# Editing a nanobody against a Fibrobacter toxin

The target is a toxin from Fibrobacter: MYITDIKVRFDEEKAQKVLEKHGVVMEEVRQEILAERFKPELVRNQRDHEGQRMFLVIIKGYVICVPFVEEKDGTFFLKTAFPNRVYQRRYENGELRI

The starting nanobody, numbered sequentially along its chain: EVQLVESGGGLVQAGGSLRLSCAASGRSVSLRLMGWFRQAPGKERTFVARILVRIDSTYYADSVKGRFTISRDNAKNTVYLQMNSLKPEDTAIYYCAARITRDTLIRPQYWGQGTQVTVSS

Predicted structure:
Amino acid sequence: MYITDIKVRFDEEKAQKVLEKHGVVMEEVRQEILAERFKPELVRNQRDHEGQRMFLVIIKGYVICVPFVEEKDGTFFLKTAFPNRVYQRRYENGELRI
Amino acid sequence: EVQLVESGGGLVQAGGSLRLSCAASGRSVSLRLMGWFRQAPGKERTFVARILVRIDSTYYADSVKGRFTISRDNAKNTVYLQMNSLKPEDTAIYYCAARITRDTLIRPQYWGQGTQVTVSS
């Protein structure tokens, strides 16, 4: 018997927009989160996103910010994904560990 | 090797509270997912609660929602189960379980020895 693995989902239409805008494949992001290769963070703009949390994951050397919500059944719903230069700089300087 | 040691079990009257602890130790321990299971006499071991340690994400069996709270101590590899409003049907051996690595397809899960909780009428 095993502790139940986490569940992760995203909206396919949004995933297509993320791919077009940022070159980020949301399924790859989902796989990194399932593998627990992430760092949790609060979204930097708390004024407009009070309490919003995100995963930080590494995709092909780039830090990807992944805002999410936790659904009642414990599933993580990934809202979007995007690179961010502040986190990228910290990662490149060894100041961010994932 | 990882060792999990439960504590805090005992005898309590219905409506009472207990707090279980699970301390993890071992070389290069990196806790990712920890949880509690329980086994009533003559029954299968069943899920109670789990916590994703890095994000403090919790999930509970329906039978314990609102009564039990799982939490952890960041400074120590220790997970807690606060059990409130206890009922006779909560009587069981409570087991801690943990997974600590995700670097292979085989992801070993470790078990503690269990701690008895008995809820009297």
């Amino acid at each position: 018997m095993y502790i139940t693995d986490i569940k992760v989902r995203f909206d396919e239409e949004k995933a297509q927009k993320v791919l077009e805008k940022h070159g980020v494949v949301m399924e790859e992001v989902r796989q990194e989160i399932l593998a627990e290769r992430f760092k949790p963070e609060l979204v930097r703009n708390q004024r407009d996103h009070e309490g919003q949390r995100m995963f930080l994951v590494i995709i092909k050397g780039y830090v990807i910010c992944v805002p999410f919500v936790e659904e009642k059944d414990g599933t993580f719903f990934l809202k979007t994904a995007f690179p961010n230069r502040v986190y990228q700089r910290r990662y490149e300087n060894g100041e961010l560990r994932i | 090797e990882v060792q999990l040691v439960e504590s805090g079990g005992g005898l309590v009257q219905a409506g009472g509270s207990l707090r279980l602890s699970c301390a993890a130790s071992g070389r290069s321990v990196s806790l990712r997912l920890m949880g509690w299971f329980r086994q009533a006499p003559g029954k299968e071991r069943t899920f109670v609660a789990r916590i994703l340690v890095r994000i403090d994400s919790t999930y509970y069996a329906d039978s314990v929602k609102g009564r039990f709270t799982i939490s952890r101590d960041n400074a120590k590899n220790t997970v807690y189960l606060q059990m409130n409003s206890l009922k006779p049907e909560d009587t069981a051996i409570y087991y801690c379980a943990a997974r600590i690595t995700r670097d292979t397809l085989i992801r070993p899960q470790y078990w503690g020895q269990g701690t008895q909780v008995t809820v009297s009428s």

All structures and binding effects here are computed rather than measured, and the predictions could be mistaken.

Round 1. The likely effect of changing the binder's leucine 52 to methionine, alanine 97 to glycine and arginine 102 to lysine is that binding gets weaker. Leu52 in CDR2 rests on target Ile6 and Phe76, while in CDR3 Ala97 meets target Ile3 and Arg102 hydrogen-bonds to the target's Leu34 backbone. The variant has no reliable pose, so the cause is unclear. The starting design remains the reference.

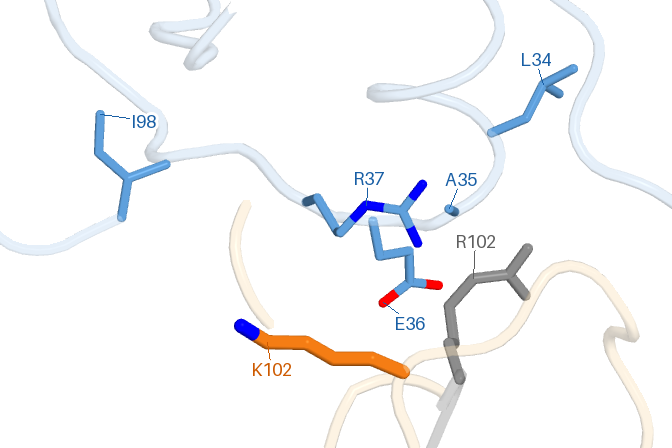
Arginine 102 to lysine near target Leu34, Ala35 and Glu36, with the old side chain gray, the new one orange and target residues blue. In every panel, a dashed line is a polar contact in that particular model; some don't hold up in repeat predictions, and the text doesn't count them.

Round 2. Per the model, arginine 32 to serine, isoleucine 55 to valine and threonine 101 to arginine together probably boost affinity. In CDR1, Ser32 hydrogen-bonds to target Glu36, which Arg32 only grazed. Val55 keeps target Pro40 but trades Arg53, Phe55 and Phe68 for Phe38 and Phe76. Arg101 lies against the target's Glu36 and bonds to its backbone, where threonine had no lasting contact. The credit cannot be divided, and all three edits enter the reference.

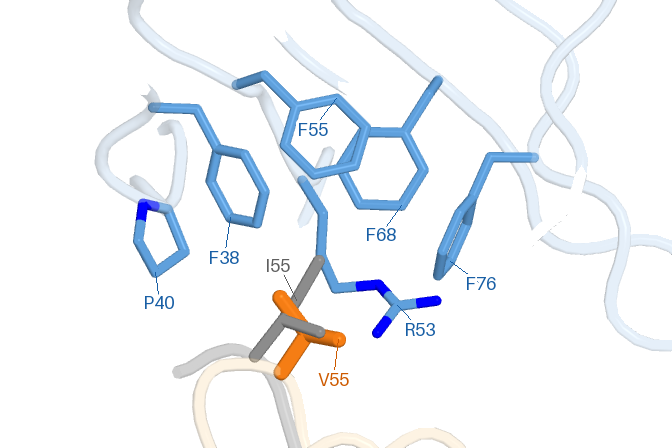
Isoleucine 55 to valine among target Phe38, Pro40, Arg53, Phe55, Phe68 and Phe76.

Round 3. The predicted outcome of leucine 52 to tyrosine is a large gain in binding. Tyrosine keeps leucine's contacts with target Ile6 and Phe76, extends to Phe38 and Glu36, and hydrogen-bonds to Glu36. The ring appears to fill out a hydrophobic patch while its hydroxyl serves the acidic edge. Tyr52 is carried forward.

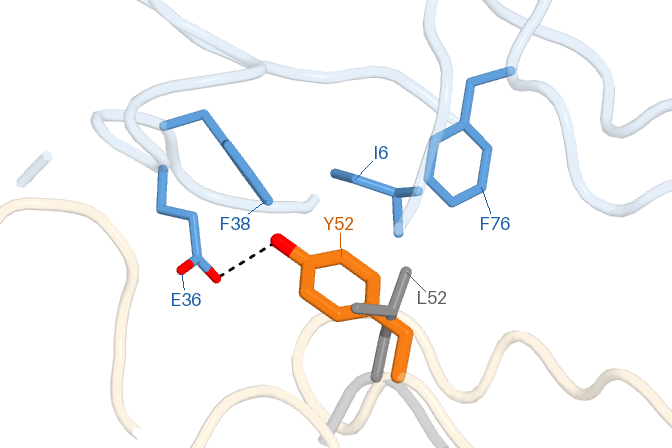
Leucine 52 to tyrosine beside target Ile6, Glu36, Phe38 and Phe76.

Round 4. Leucine 33 to glutamate with tyrosine 59 to tryptophan, compared with the reference, is predicted to reduce affinity sharply. Glu33 keeps target Ile3 but loses Asp5, and Trp59 keeps target Asp73 but loses Thr4. A carboxylate is plausibly a poor neighbor for both greasy Ile3 and negative Asp5, though tryptophan may share the blame. Neither edit stays.

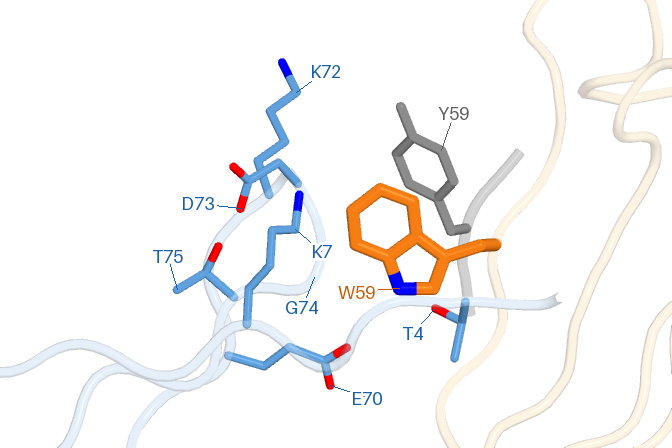
Tyrosine 59 to tryptophan near target Thr4, Glu70 and Asp73.

Round 5. Serine 32 to asparagine, arginine 50 to tryptophan and arginine 102 to serine make a variant modelled as a major regression. In the reference, Arg50 of CDR2 lies on target Ile3 and bonds to the Thr4 backbone, while Ser32 and Arg102 sit by target Glu36. No dependable pose emerges. Removing two positive charges facing an acidic surface may be the trouble, and the edits are dropped.

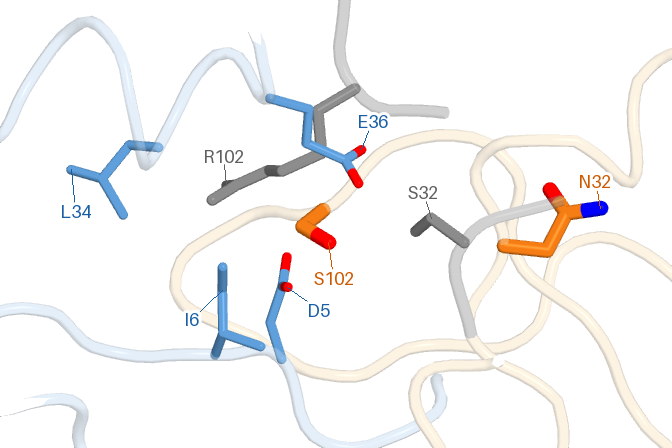
Arginine 102 to serine and serine 32 to asparagine, overlaid on the earlier pose near target Asp5, Ile6, Leu34 and Glu36.

Round 6. Calculations indicate that serine 57 to arginine with arginine 107 to lysine strongly disfavors complex formation. Arg57 replaces serine's hydrogen bond to target Glu70 with a salt bridge but leaves Phe76, and Lys107 pairs with target Asp5 and Glu36, where arginine only brushed Tyr2. Meanwhile, binder Tyr52 loses its Glu36 bond and its Phe38 contact. The new charge pairs apparently cannot pay for that disturbance, so the reference stands.

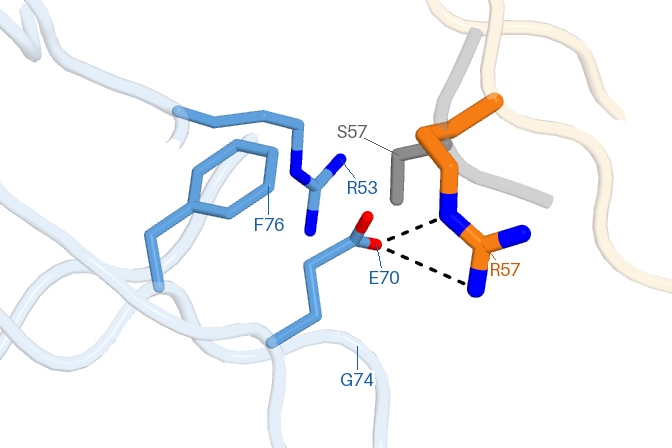
Serine 57 to arginine near target Arg53, Glu70 and Phe76.

Round 7. The likely effect of valine 55 to glutamate and arginine 99 to methionine is that binding gets much weaker. Val55 sits among target Phe38, Pro40 and Phe76, and Arg99 in CDR3 lies along target Tyr2 and Ile3. The variant cannot be placed with confidence, but burying an acid among those rings would be expected to cost. Both edits are discarded.

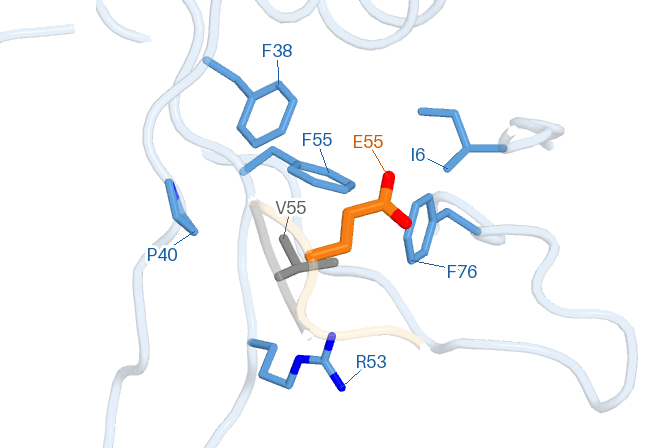
Valine 55 to glutamate, overlaid on the earlier pose near target Phe38, Pro40 and Phe76.

Round 8. Per the model, serine 32 to aspartate probably lowers affinity a great deal. Serine sits lightly against target Glu36, whereas aspartate ends up grazing Pro40 as the binder shifts, and binder Tyr52 loses target Ile6 and Glu36. Repulsion between neighboring acids is a reasonable explanation. Ser32 stays.

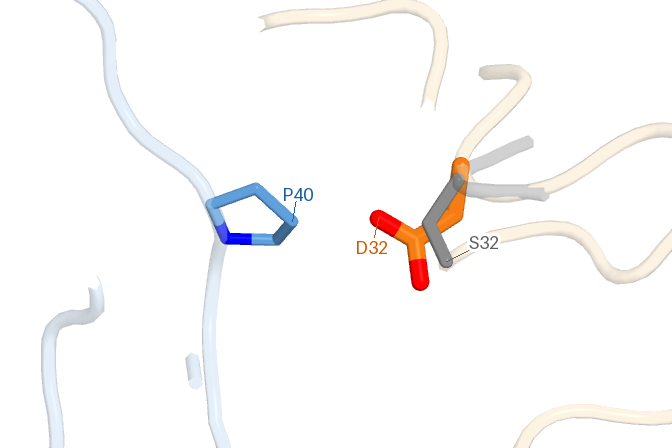
Serine 32 to aspartate near target Pro40, with the old binder overlaid on the new pose.

Round 9. The predicted outcome of glycine 35 to phenylalanine and alanine 98 to tyrosine is a large loss of binding. Both small residues, in CDR1 and CDR3 respectively, just skim target Ile3. Phe35 reaches target Thr4, Tyr98 finds no stable partner, and the pose moves, pulling binder Leu33 and framework Phe37 off Ile3. There seems to be too little room for the added bulk, and neither edit is kept.

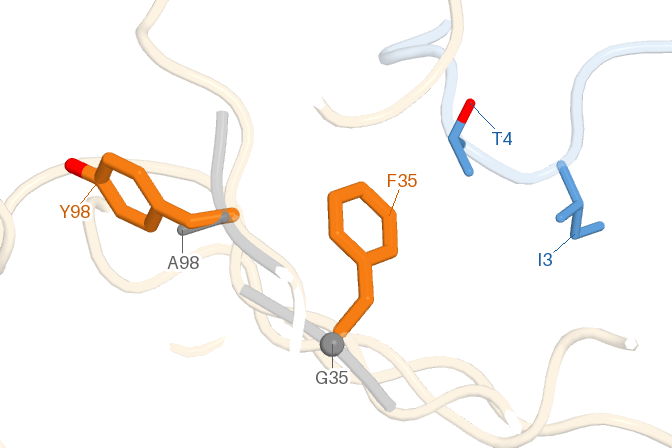
Glycine 35 to phenylalanine and alanine 98 to tyrosine near target Ile3 and Thr4.

Round 10. Glycine 35 to tyrosine with threonine 58 to tyrosine is predicted to reduce affinity greatly. The original residues have only glancing contacts, with target Ile3 and Glu70 respectively, and the variant yields no trustworthy pose. Crowding at binder position 35 would fit both this round and the previous one, although that edit is never tested alone. The reference is unchanged.

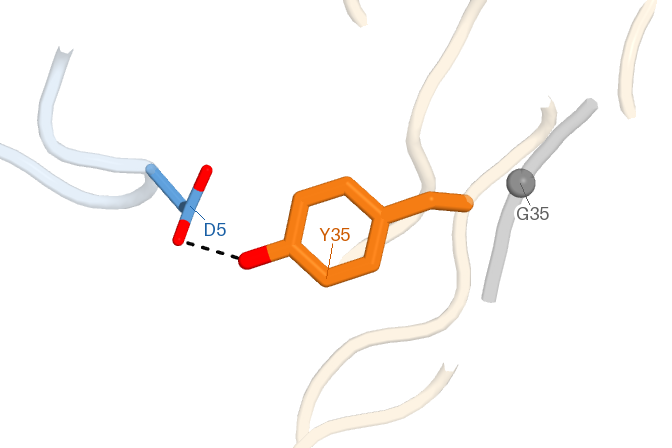
Glycine 35 to tyrosine near target Asp5.

Round 11. Serine 32 to arginine, leucine 33 to isoleucine and arginine 54 to proline together are modelled as a regression. Arg32 gains salt bridges to target Asp5 and Glu36, but Ile33 holds only Ile3, losing Asp5. In CDR2, Pro54 still touches target Phe38 while giving up arginine's salt bridge to Glu36 and its bonds to the target backbone. With gains and losses mixed, no single cause stands out, and the set is dropped.

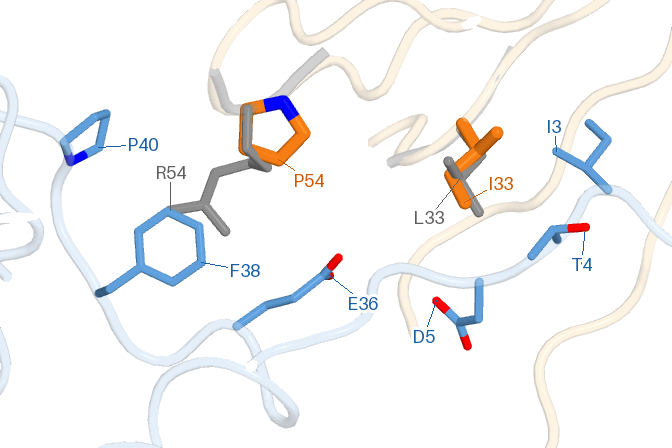
Arginine 54 to proline and leucine 33 to isoleucine near target Ile3, Asp5, Glu36 and Phe38.

Round 12. Calculations indicate that tyrosine 52 to asparagine with tyrosine 59 to leucine disfavors complex formation. Asn52 retains only target Ile6, letting go of Glu36, Phe38 and Phe76, while Leu59 keeps target Thr4 but not Asp73. The shorter side chains presumably cannot span what the rings cover. Both tyrosines remain.

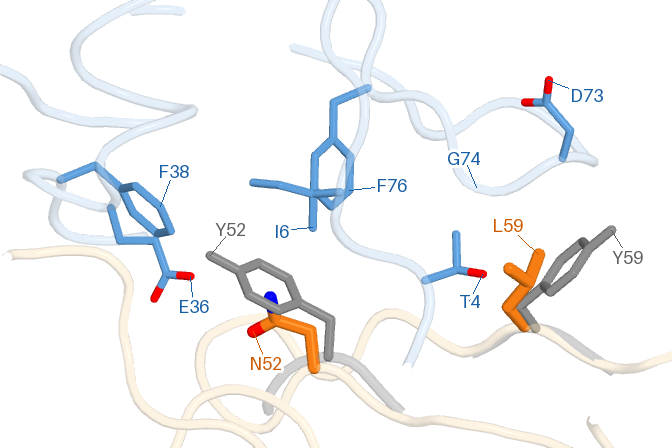
Tyrosine 52 to asparagine and tyrosine 59 to leucine near target Thr4, Ile6, Glu36, Phe38, Asp73 and Phe76.

Round 13. The likely effect of arginine 54 to proline and arginine 107 to glutamine is that binding gets stronger. Pro54 again keeps only target Phe38, and Gln107 loses a faint touch on target Tyr2. The gains lie elsewhere in CDR3: Arg99 pairs with target Glu36, and Arg101 and Arg102 bond to the target backbone at Phe38 and Leu34. Removing Arg54 may free that stretch for these arginines, which hints that proline was not the problem in round 11. Both edits join the reference.

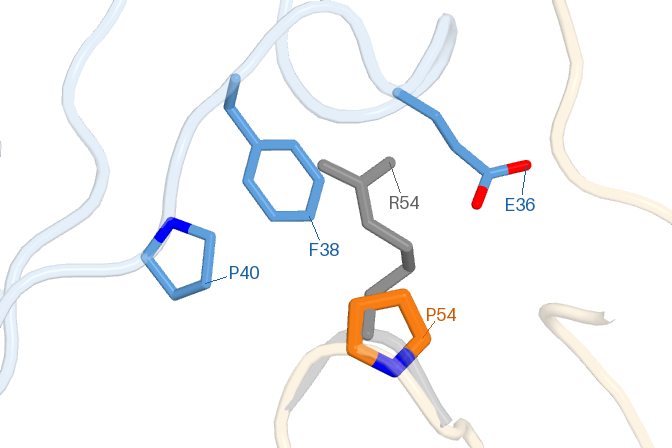
Arginine 54 to proline beside target Glu36, Phe38 and Pro40.

Round 14. Per the model, aspartate 103 to serine probably lowers affinity substantially. This CDR3 aspartate has no persistent target contact, and serine only brushes Glu36, so direct contacts do not explain the result. However, binder Arg102 loses its salt bridge to target Asp5, and binder Leu33 and Ala97 lose packing. Asp103 may help hold the loop in shape, and it stays.

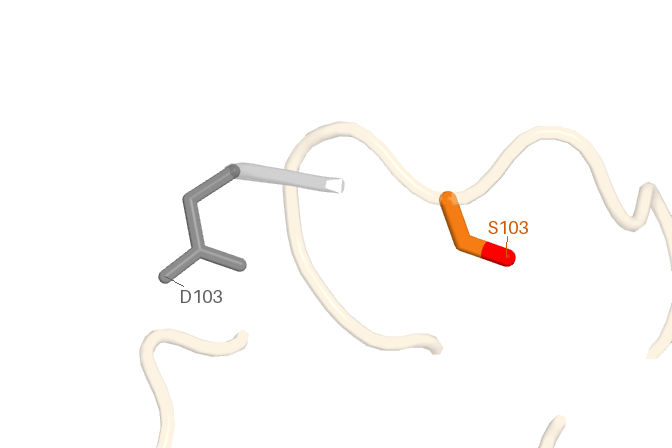
Aspartate 103 to serine, with the old binder overlaid on the new pose and no target residue close enough to draw.

Round 15. The predicted outcome of tyrosine 52 to arginine and serine 57 to aspartate is a steep loss of binding. Both original residues rest on target Phe76, and they hydrogen-bond to target Glu36 and Glu70 respectively. The variant has no credible pose. A charge in the hydrophobic patch and an acid facing Glu70 are both plausible causes, and neither edit is kept.

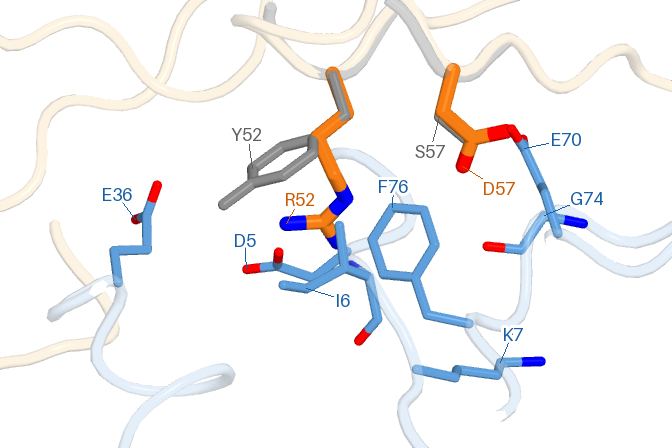
Tyrosine 52 to arginine and serine 57 to aspartate, overlaid on the earlier pose near target Ile6, Glu36, Glu70 and Phe76.

Round 16. Valine 29 to aspartate, leucine 33 to methionine and aspartate 103 to serine are together predicted to reduce affinity markedly. CDR1 position 29 makes no steady contact either way, Met33 trades target Ile3 and Asp5 for Thr4, and Ser103 again grazes target Glu36. Since Ser103 alone brings a large predicted loss, the other edits are hard to judge. The reference holds.

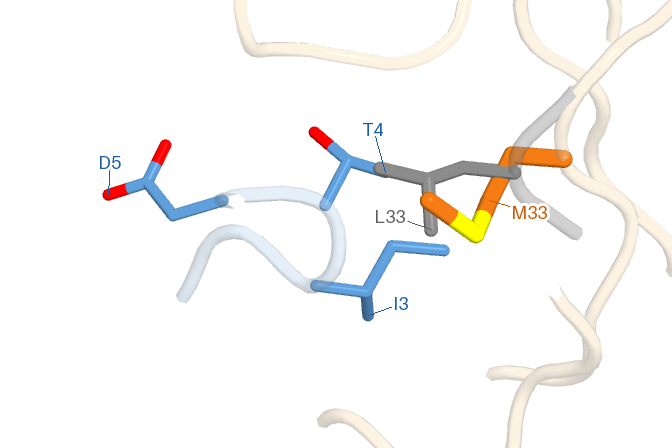
Leucine 33 to methionine near target Ile3, Thr4 and Asp5.

Round 17. Valine 53 to leucine is modelled as essentially no change from the reference. Neither side chain at this CDR2 position engages the target consistently, which probably explains why the swap matters so little. Val53 is retained.

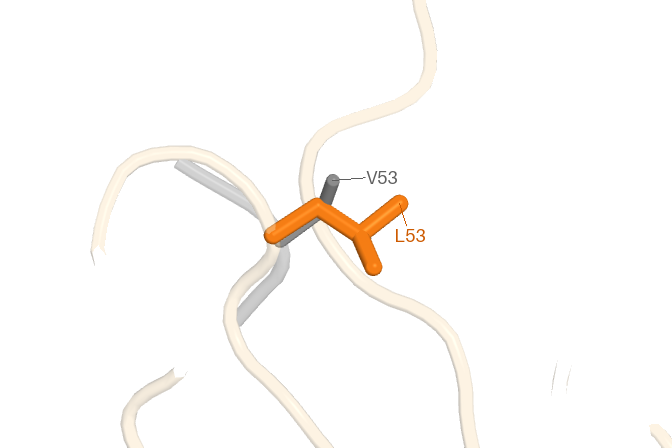
Valine 53 to leucine, with no target residue close enough to draw.

Round 18. Calculations indicate that serine 32 to asparagine, leucine 33 to valine and tyrosine 59 to proline together disfavor complex formation. Asn32 preserves the hydrogen bond to target Glu36, but Val33 loses target Asp5 and hardly reaches Ile3. Pro59 exchanges target Thr4 and Asp73 for Gly74. Thinner packing along the target's N-terminal stretch is the likelier cause, and the edits are set aside.

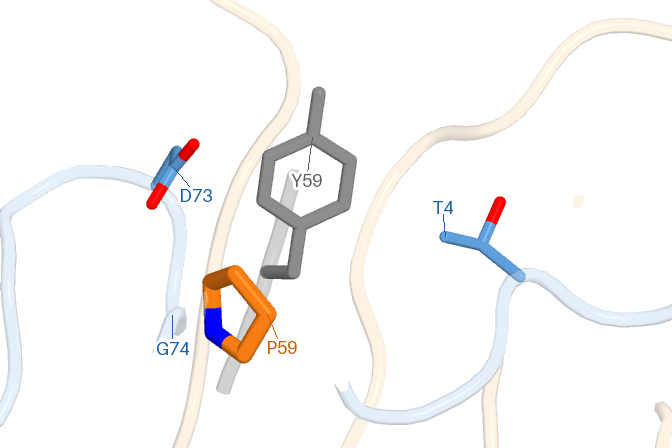
Tyrosine 59 to proline near target Thr4, Asp73 and Gly74.

Round 19. The likely effect of leucine 33 to isoleucine, isoleucine 100 to glutamate and threonine 104 to serine is that binding gets far weaker. Ile33 slips off target Ile3 and Asp5, and binder Arg50 loses target Ile3 and Thr4. In CDR3, Glu100 gives up a light touch on target Glu36, while position 104 has no stable contact before or after. Poorer packing and another acid near Glu36 may both contribute. None of these edits is kept.

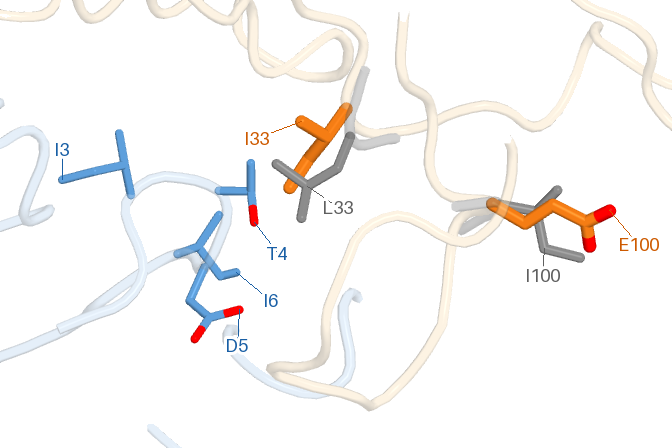
Leucine 33 to isoleucine and isoleucine 100 to glutamate near target Ile3, Thr4, Asp5 and Ile6.

The best design is the reference from round 13, which has a confidently modelled interface and is predicted to bind far better than the start. It carries Ser32, Tyr52, Pro54, Val55, Arg101 and Gln107: EVQLVESGGGLVQAGGSLRLSCAASGRSVSLSLMGWFRQAPGKERTFVARIYVPVDSTYYADSVKGRFTISRDNAKNTVYLQMNSLKPEDTAIYYCAARIRRDTLIQPQYWGQGTQVTVSS

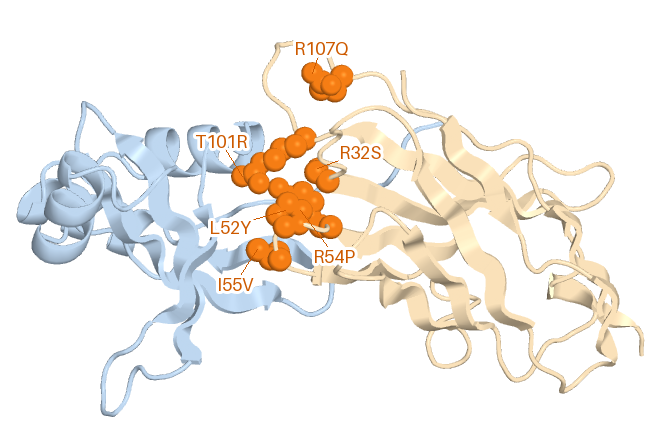
The final complex, with the target pale blue, the binder pale orange and side chains that differ from the start as orange spheres.

For this target, the predictions favor tyrosine at binder position 52, the clearest single gain, covering target Ile6, Phe38 and Phe76 and bonding to Glu36. Around it, they favor compact, uncharged Pro54, Val55 and Ser57, the last bonding to target Glu70.

The target's N-terminal stretch, Met1 to Asp5, is held by binder Leu33, Phe37, Arg50, Tyr59, Ala97, Gln109 and Trp111. The predictions favor preserving that close fit, with position 35 left small. Every variant replacing Leu33 or Tyr59 fares worse, though always alongside other edits.

Acidic target Asp5 and Glu36 appear best served by CDR3 arginines at 99, 101 and 102, with neutral Ser32 nearby and Asp103 supporting the loop. The predictions argue against an acid at binder position 32 and, less directly, at 33, 55, 57 and 100, and against extra salt bridges that come at the expense of existing packing.